# Editing a nanobody against a ThiS family protein

The target is a ThiS family protein from unclassified Deltaproteobacteria.

Target sequence: MAEVNIQGIFGNRFLREKFILNLKEGVSIKEVFSKIDSHLKIKFFKKNLKGLSGGIVILVNGQPVRSPSESDISIKDDDQISILRVIAGG

Starting nanobody, numbered sequentially rather than by an antibody scheme: QVQLQESGGGLVQPGGSLRLSCAASGSISRIYVMGWYRQAPGKQREPVAISINERDLLYAEPVKGRFTISRDNAQNKVYLQMNSLKPEDTAVYYCWLNDIEEFRESWGQGTQVTVSS

Predicted structure:
């Protein structure tokens, strides 16, 4: 199962979350973002696909993903996804 | 488990420069992020500059072009070169480390930067 770590201010909420997503086949970062929103019952990540240019640091197994909308990375079972908000703003 | 020690703060005139240093010690995983936050009087703590690794660097908009973050992974140090300082840069500057593998962040005690004539 993929592990998700989220830290920082997203929208008007402070998040410090660690949870598991069940991923059968490889999925895109965009789909992972939708699953995060569903898990946390929020509407932020699906709408914010700018990645680094939007002040969101995304690491997959320690490697940065600069643009979720343009990434061809497939997220699989046992991947570790870390998402940090490092710059204030929406 | 991680200790952060800042240095380099002080009082400078507008337009001046300061260089902040931060040394990390203790048990640190292979994958970690370091950087600088600041807190002005009566304000919330805000990010200033973040080093994801030695190459991938992020800056808050108010400091772009004036501040430069750099990182020495061999010595577990991070630096903040602050040029063209303005009175609105006056704050306590905190070194910050996020140990990604341990889901743990650490903060330094802070170093005061005061920009005033």

All structures and binding effects described here are computed predictions, not measurements.

## Round 1

The starting nanobody, our first template, receives p.Trp96Leu and p.Asn98Phe in CDR3. Trp96 grazes target Leu84, and Asn98 hydrogen-bonds to target Gln7.

The calculation disfavors the pair, so the template stays. The variant cannot be placed reliably on the target. A phenylalanine side chain cannot replace asparagine's hydrogen bond, which may matter, but either edit could be responsible.

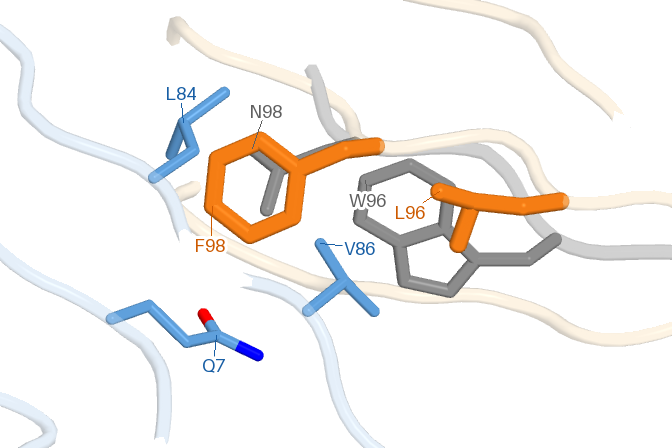
Edits p.Asn98Phe and p.Trp96Leu, with old side chains in gray, new ones in orange, and target Gln7, Leu84 and Val86 in blue. These views use one predicted model apiece and draw its polar contacts as dashes; the description keeps to bonds found in a majority of the models.

## Round 2

In CDR2, p.Ile52Pro replaces a residue resting against target Val57, while p.Tyr59Asp replaces one that brushes target Ile87.

This variant scores below the template and is dropped. Its binding geometry is uncertain. Proline may distort the backbone, and aspartate may sit poorly beside a nonpolar side chain.

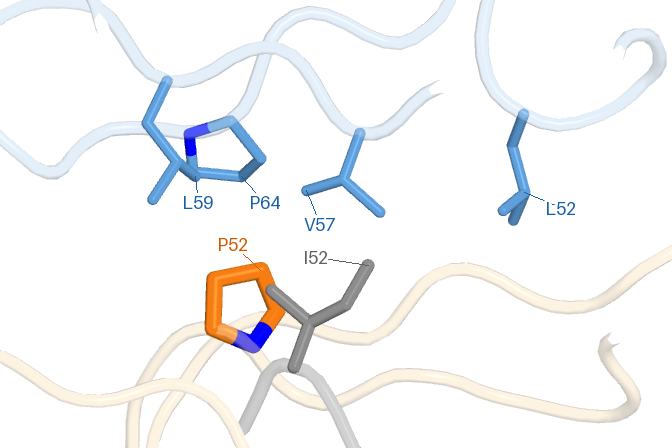
Edit p.Ile52Pro with target Leu52, Val57, Leu59 and Pro64.

## Round 3

Next come p.Ile31Phe in CDR1 and p.Phe103Tyr in CDR3. Ile31 touches target Gly62, while Phe103 lies against target Asn5, Gln7, Arg16 and Glu17.

Predicted affinity decreases, and the template is retained. Both edits add bulk, but without a dependable model of the complex, contacts cannot explain the loss.

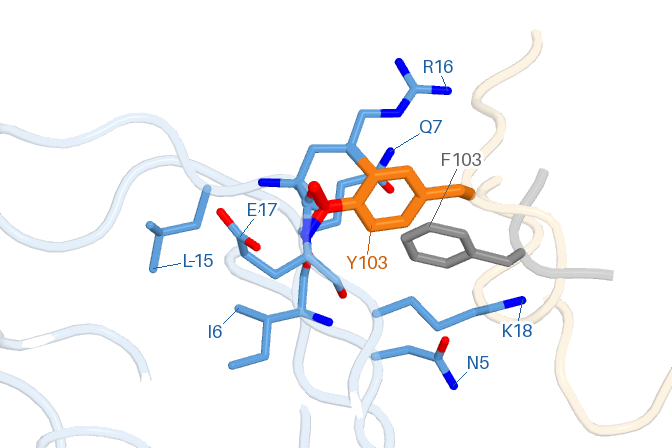
Edit p.Phe103Tyr among target Asn5, Gln7, Arg16, Glu17 and Lys18.

## Round 4

The edits p.Ile52Val and p.Ile100Val each shorten a branched side chain. Ile52 in CDR2 meets target Val57, and Ile100 in CDR3 meets target Leu59 and Leu84.

Together they are predicted to stabilize the complex, and both enter the template. Val52 still reaches target Val57, while Val100 keeps target Leu59 but releases Leu84. The contacts alone do not explain the gain; perhaps smaller side chains settle more easily against these target strands.

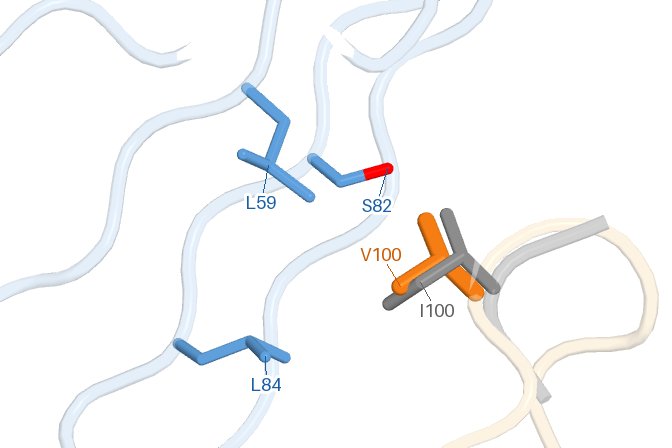
Edit p.Ile100Val beside target Leu59, Ser82 and Leu84.

## Round 5

Here p.Ile50Asp in CDR2 accompanies p.Glu105Gly in CDR3. Ile50 leans on target Val86, whereas Glu105 has no lasting partner.

The variant scores below the template and is set aside. No trustworthy arrangement emerges. Burying a carboxylate against valine would probably be costly, and glycine could also loosen CDR3.

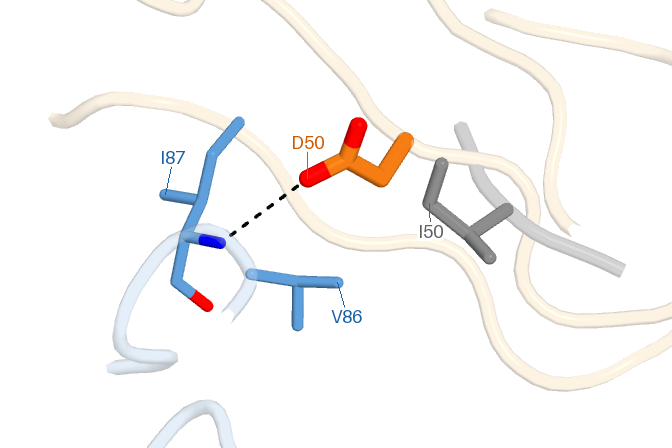
Edit p.Ile50Asp next to target Val86 and Ile87.

## Round 6

CDR3 receives p.Asn98Phe and p.Glu105Ile. Asn98 hydrogen-bonds to target Gln7 and touches Leu84, while Glu105 makes no consistent contact.

The calculation strongly disfavors this pair, and neither edit is kept. The binder's placement is unresolved. Phe98 has now lost alongside different companion edits, suggesting that the small polar amide matters, although neither round isolates it.

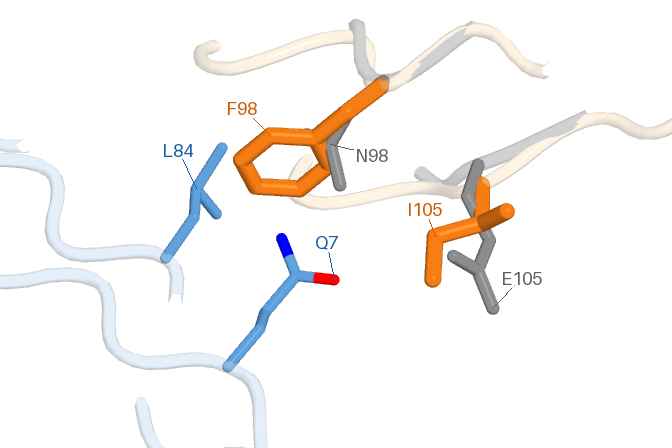
Edits p.Asn98Phe and p.Glu105Ile, overlaid on the template's pose, with target Gln7 and Leu84.

## Round 7

This round combines p.Ile31Phe in CDR1 with p.Glu101Ile in CDR3. Ile31 contacts target Gly62, and Glu101 has no regular partner.

Predicted affinity increases greatly, making this the new template. Phe31 covers target Asn61 and Gly62, while Ile101 touches target Gln80 and forms a backbone hydrogen bond to Lys18. Elsewhere, binder Arg30 gains a hydrogen bond to the backbone of target Asn61 and contact with Gly62, and binder Val52 reaches target Pro64.

A flat ring plausibly suits the exposed backbone around glycine, and isoleucine may help CDR3 adopt an extended, strand-like shape. Neither edit earns sole credit, and round 3 shows that Phe31 does not guarantee a gain.

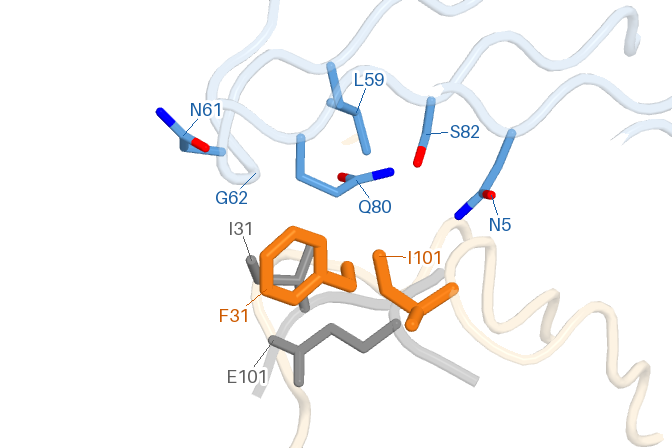
Edits p.Ile31Phe and p.Glu101Ile with target Asn61, Gly62 and Gln80.

## Round 8

The CDR3 edits are p.Val100Ile and p.Phe103Ile. Val100 touches target Ser82, and its backbone hydrogen-bonds to target Asn5. Phe103 spans target Asn5 to Gln7 and Arg16 to Lys18, with a backbone hydrogen bond to Arg16.

The result scores far below the template and is discarded. Ile100 touches target Leu59, Ser82 and Leu84 but loses the Asn5 bond. Ile103 retains its backbone bond but misses target Ile6 and Glu17. Binder Arg30 and Val52 also lose packing. Extra nonpolar contact at position 100 apparently cannot offset these losses.

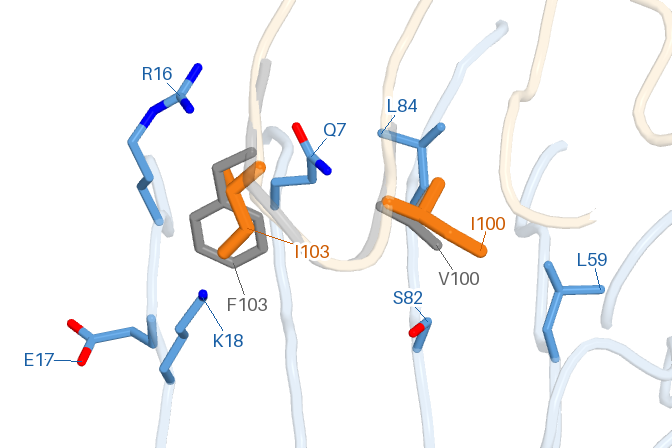
Edits p.Phe103Ile and p.Val100Ile with target Gln7, Arg16, Glu17, Leu59, Ser82 and Leu84.

## Round 9

Now CDR3 takes p.Ile101Met and p.Phe103Tyr. Ile101 contacts target Gln80 and bonds through its backbone to Lys18, while Phe103 bridges the target strands carrying Asn5 and Arg16.

These edits are predicted to destabilize the complex substantially, so the template stands. Met101 keeps target Gln80 but loses the Lys18 bond. Tyr103 gains a hydrogen bond to the backbone of target Glu17 but gives up packing against Ile6 and Glu17. Binder Val100 also loses its bond to target Asn5, suggesting that CDR3 slips out of alignment.

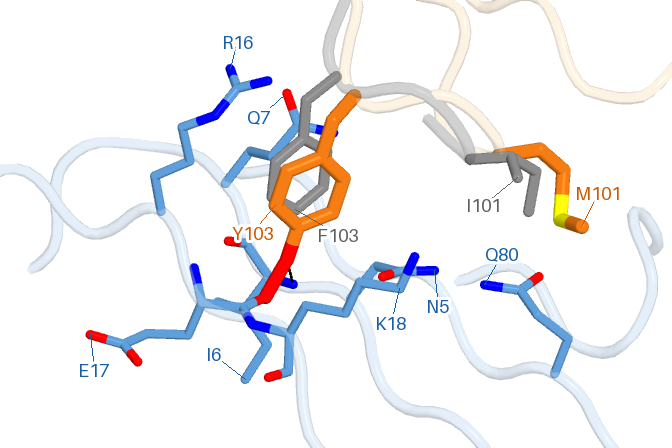
Edits p.Phe103Tyr and p.Ile101Met near target Asn5, Ile6, Glu17, Lys18 and Gln80.

## Round 10

CDR2 receives p.Val52Met and p.Asp56Trp. Val52 touches target Val57 and Pro64. Asp56 lies against target Pro64 and Arg66, forming a salt bridge with the latter.

The pair is disfavored by the calculation and is not adopted. Met52 adds target Leu52, Trp56 adds target Val65, and binder Pro47 reaches target Val86. However, the salt bridge disappears, as does the bond from binder Val100 to target Asn5. Bulk in CDR2 may shift the binder enough to disturb CDR3.

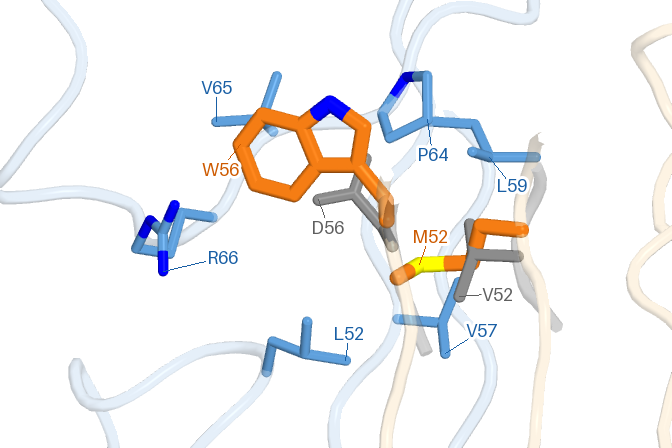
Edits p.Asp56Trp and p.Val52Met with target Leu52, Val57, Pro64, Val65 and Arg66.

## Round 11

The edits p.Asp56His and p.Leu58Trp also lie in CDR2. Asp56 pairs with target Arg66 and touches Pro64, while Leu58 contacts target Leu52 and Ile87.

Predicted affinity decreases sharply, leaving the template unchanged. His56 keeps its neighbors without the salt bridge, and Trp58 retains only target Leu52. Binder Val100 again loses its bond to target Asn5. The rings may be too bulky for this part of the interface.

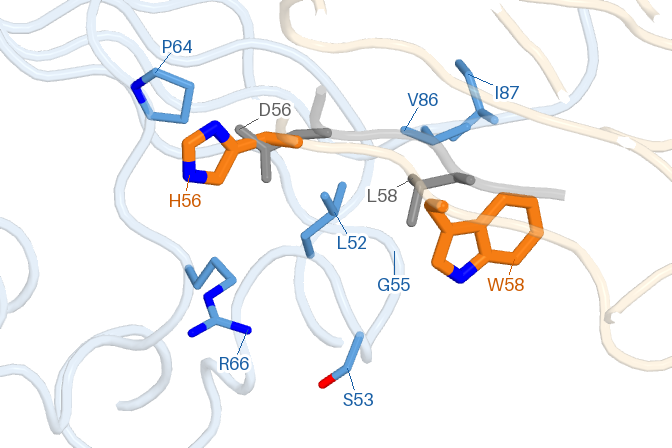
Edits p.Asp56His and p.Leu58Trp beside target Leu52, Pro64, Arg66 and Ile87.

## Round 12

Here p.Val52Met in CDR2 joins p.Asn98Gln in CDR3. Val52 rests on target Val57 and Pro64, and Asn98 hydrogen-bonds to target Gln7 while touching Leu84.

The variant scores far below the template and is dropped. It has no reliably modelled binding mode. Glutamine preserves the amide and methionine remains nonpolar, so added length at either site is a plausible cause.

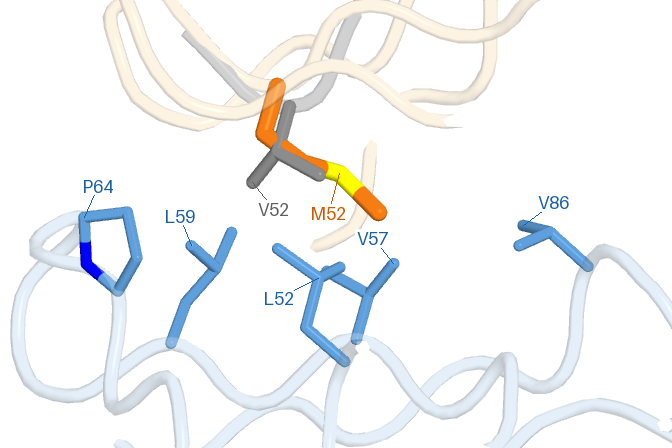
Edit p.Val52Met, superposed on the template's pose, with target Leu52, Val57, Leu59 and Pro64.

## Round 13

The next pair is p.Arg30Met in CDR1 and p.Ile50Tyr in CDR2. Arg30 hydrogen-bonds to the backbone of target Asn61 and touches Gly62. Ile50 sits against target Val86 and Ile87.

The calculation heavily disfavors the pair, so the template carries on. The new contacts cannot be assigned with confidence. Methionine lacks arginine's side-chain hydrogen-bond donors and tyrosine may crowd the nonpolar patch, so either could contribute.

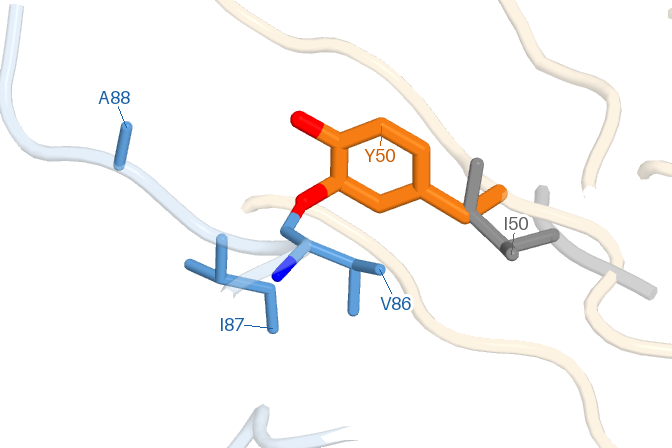
Edit p.Ile50Tyr alongside target Val86, Ile87 and Ala88.

## Round 14

This variant carries p.Phe31Val in CDR1 and p.Val100Leu in CDR3. Phe31 covers target Asn61 and Gly62, while Val100 touches target Ser82 and bonds through its backbone to Asn5.

A large decrease in predicted affinity follows, and both edits are discarded. The modelled complex is too uncertain to interpret. Val31 may cover the target loop less fully, while the longer Leu100 may displace the CDR3 backbone.

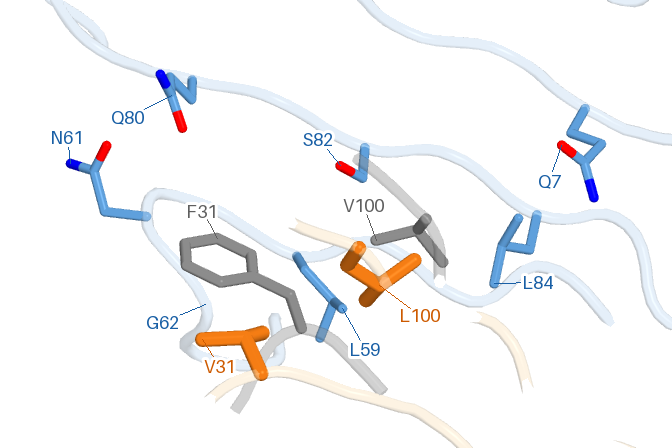
Edits p.Val100Leu and p.Phe31Val with target Leu59, Asn61, Gly62 and Ser82.

## Round 15

CDR2 takes p.Asp56Thr and p.Leu58Met. Asp56 contacts target Pro64 and forms the salt bridge to Arg66, while Leu58 touches target Leu52 and Ile87.

The calculation favors this pair, and both edits join the template. Thr56 touches only target Pro64. Met58 keeps target Leu52 and exchanges Ile87 for Val86, while binder Val52 and Val100 both gain target Leu59.

The salt bridge therefore appears dispensable in this setting. Compact threonine and flexible methionine may let the nonpolar surfaces settle together in a way that the rings tried earlier do not.

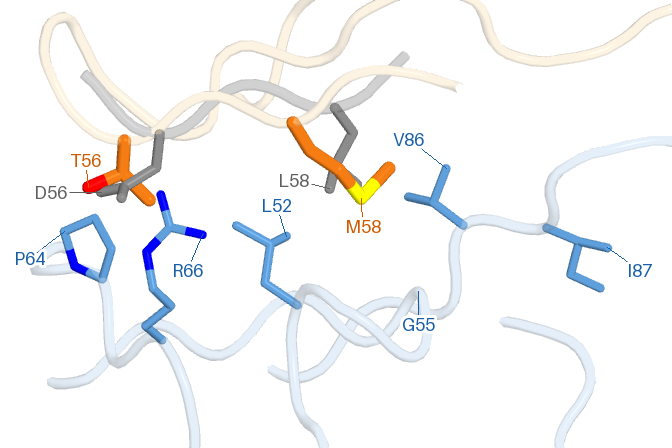
Edits p.Leu58Met and p.Asp56Thr with target Leu52, Pro64, Arg66, Val86 and Ile87.

## Round 16

The edits are p.Thr56Asn in CDR2 and p.Phe103Tyr in CDR3. Thr56 touches target Pro64, and Phe103 lies across target Asn5 to Gln7 and Arg16 to Lys18.

They are predicted to destabilize the complex greatly and are not kept. Asn56 hydrogen-bonds to target Arg66, and Tyr103 adds hydrogen bonds to target Asn5 and the backbones of Ile6 and Glu17. Yet binder Val52 and Val100 lose target Leu59, and Val100 loses its bond to target Asn5. The new polar contacts probably fail to repay the cost of shedding water and disturbing the existing fit.

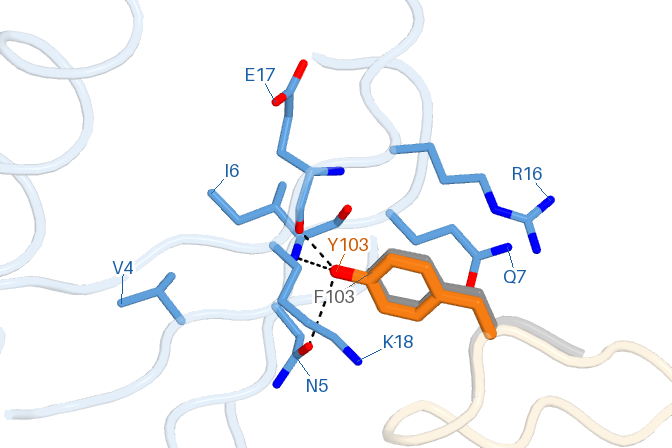
Edit p.Phe103Tyr with target Asn5, Ile6, Gln7, Arg16 and Glu17.

## Round 17

CDR3 receives p.Trp96Leu and p.Phe103Trp. Trp96 now rests against target Leu84, while Phe103 covers the target strands around Ile6 and Glu17.

This variant scores far below the template, which is retained. No convincing placement is found. Leucine may leave a gap beside target Leu84, or tryptophan may overfill the site that phenylalanine occupies.

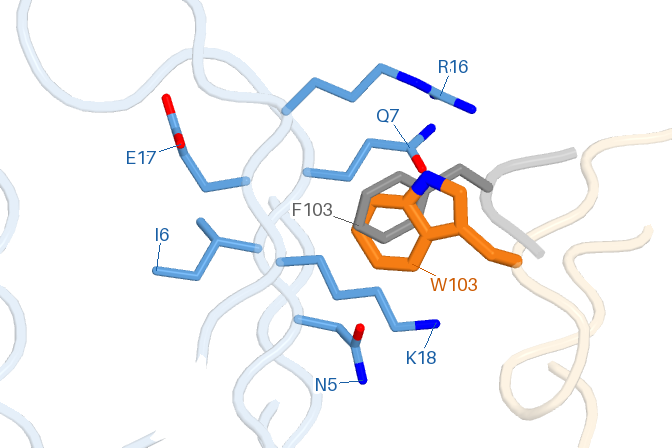
Edit p.Phe103Trp among target Asn5, Ile6, Gln7, Arg16, Glu17 and Lys18.

## Round 18

Here p.Asn53Ile in CDR2 accompanies p.Ile101Phe in CDR3. Asn53 touches target Pro64, and Ile101 contacts target Gln80 while its backbone bonds to Lys18.

Predicted affinity decreases steeply, so neither edit is adopted. Phe101 preserves isoleucine's contacts, but Ile53 has no stable partner. Binder Phe31 trades target Asn61 for Gln80, and binder Pro47 and Val52 lose target Ile87 and Val57, respectively. Binder Arg55 reaches target Pro64 and approaches Arg66, so charge repulsion may compound the lost packing.

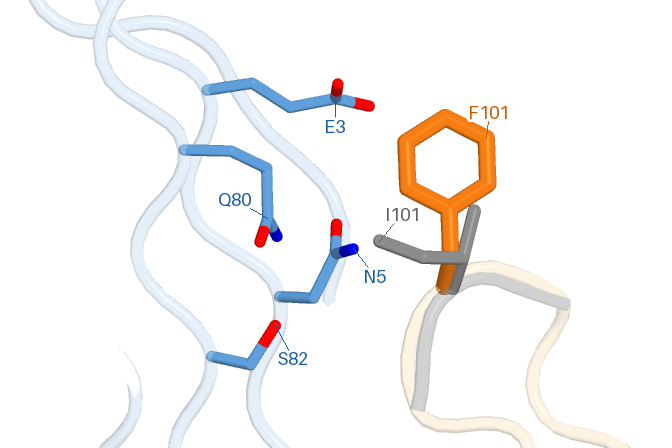
Edit p.Ile101Phe near target Glu3, Asn5, Gln80 and Ser82.

## The resulting design

The best design is the template from round 15, which scores far above the start and has a confidently predicted interface. It carries p.Ile31Phe, p.Ile52Val, p.Asp56Thr, p.Leu58Met, p.Ile100Val and p.Glu101Ile.

Final sequence: QVQLQESGGGLVQPGGSLRLSCAASGSISRFYVMGWYRQAPGKQREPVAISVNERTLMYAEPVKGRFTISRDNAQNKVYLQMNSLKPEDTAVYYCWLNDVIEFRESWGQGTQVTVSS

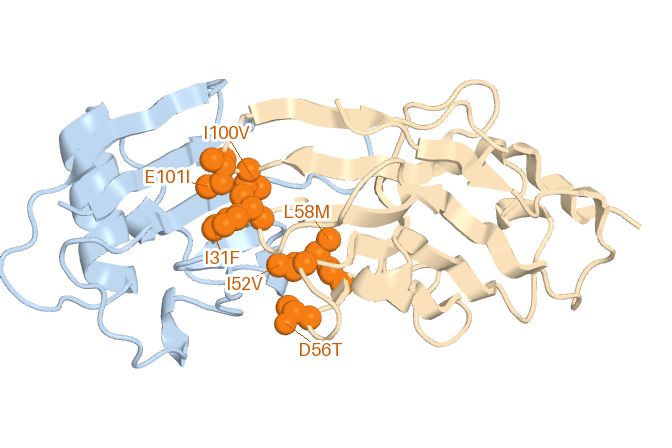
The final complex, with the target in pale blue, the binder in pale orange and side chains that differ from the start as orange spheres.

## What this target wants from a binder

Because the edits come in pairs, preferences at single positions are inferences. In CDR3, the predictions favor compact, branched Val100 and Ile101, whose backbones bond to target Asn5 and Lys18. They also favor Phe103 across the neighboring strands, the short amide of Asn98 at target Gln7, and Trp96 against target Leu84.

In CDR1, they favor a hydrogen-bond donor, Arg30, and a flat ring, Phe31, at the target's Asn61–Gly62 loop. In CDR2, aliphatic Ile50, Val52 and Met58 suit the nonpolar surface of target Leu52, Val57, Leu59 and Val86, with small polar Asn53 and Thr56 beside target Pro64.

The predictions disfavor variants that replace Phe103, enlarge Val52, Asn98 or Val100, put a negative charge at binder position 50, or place rings at binder positions 50, 56 or 58. Overall, they favor snug packing with intact CDR3 backbone bonds over extra side-chain contacts that disturb that fit.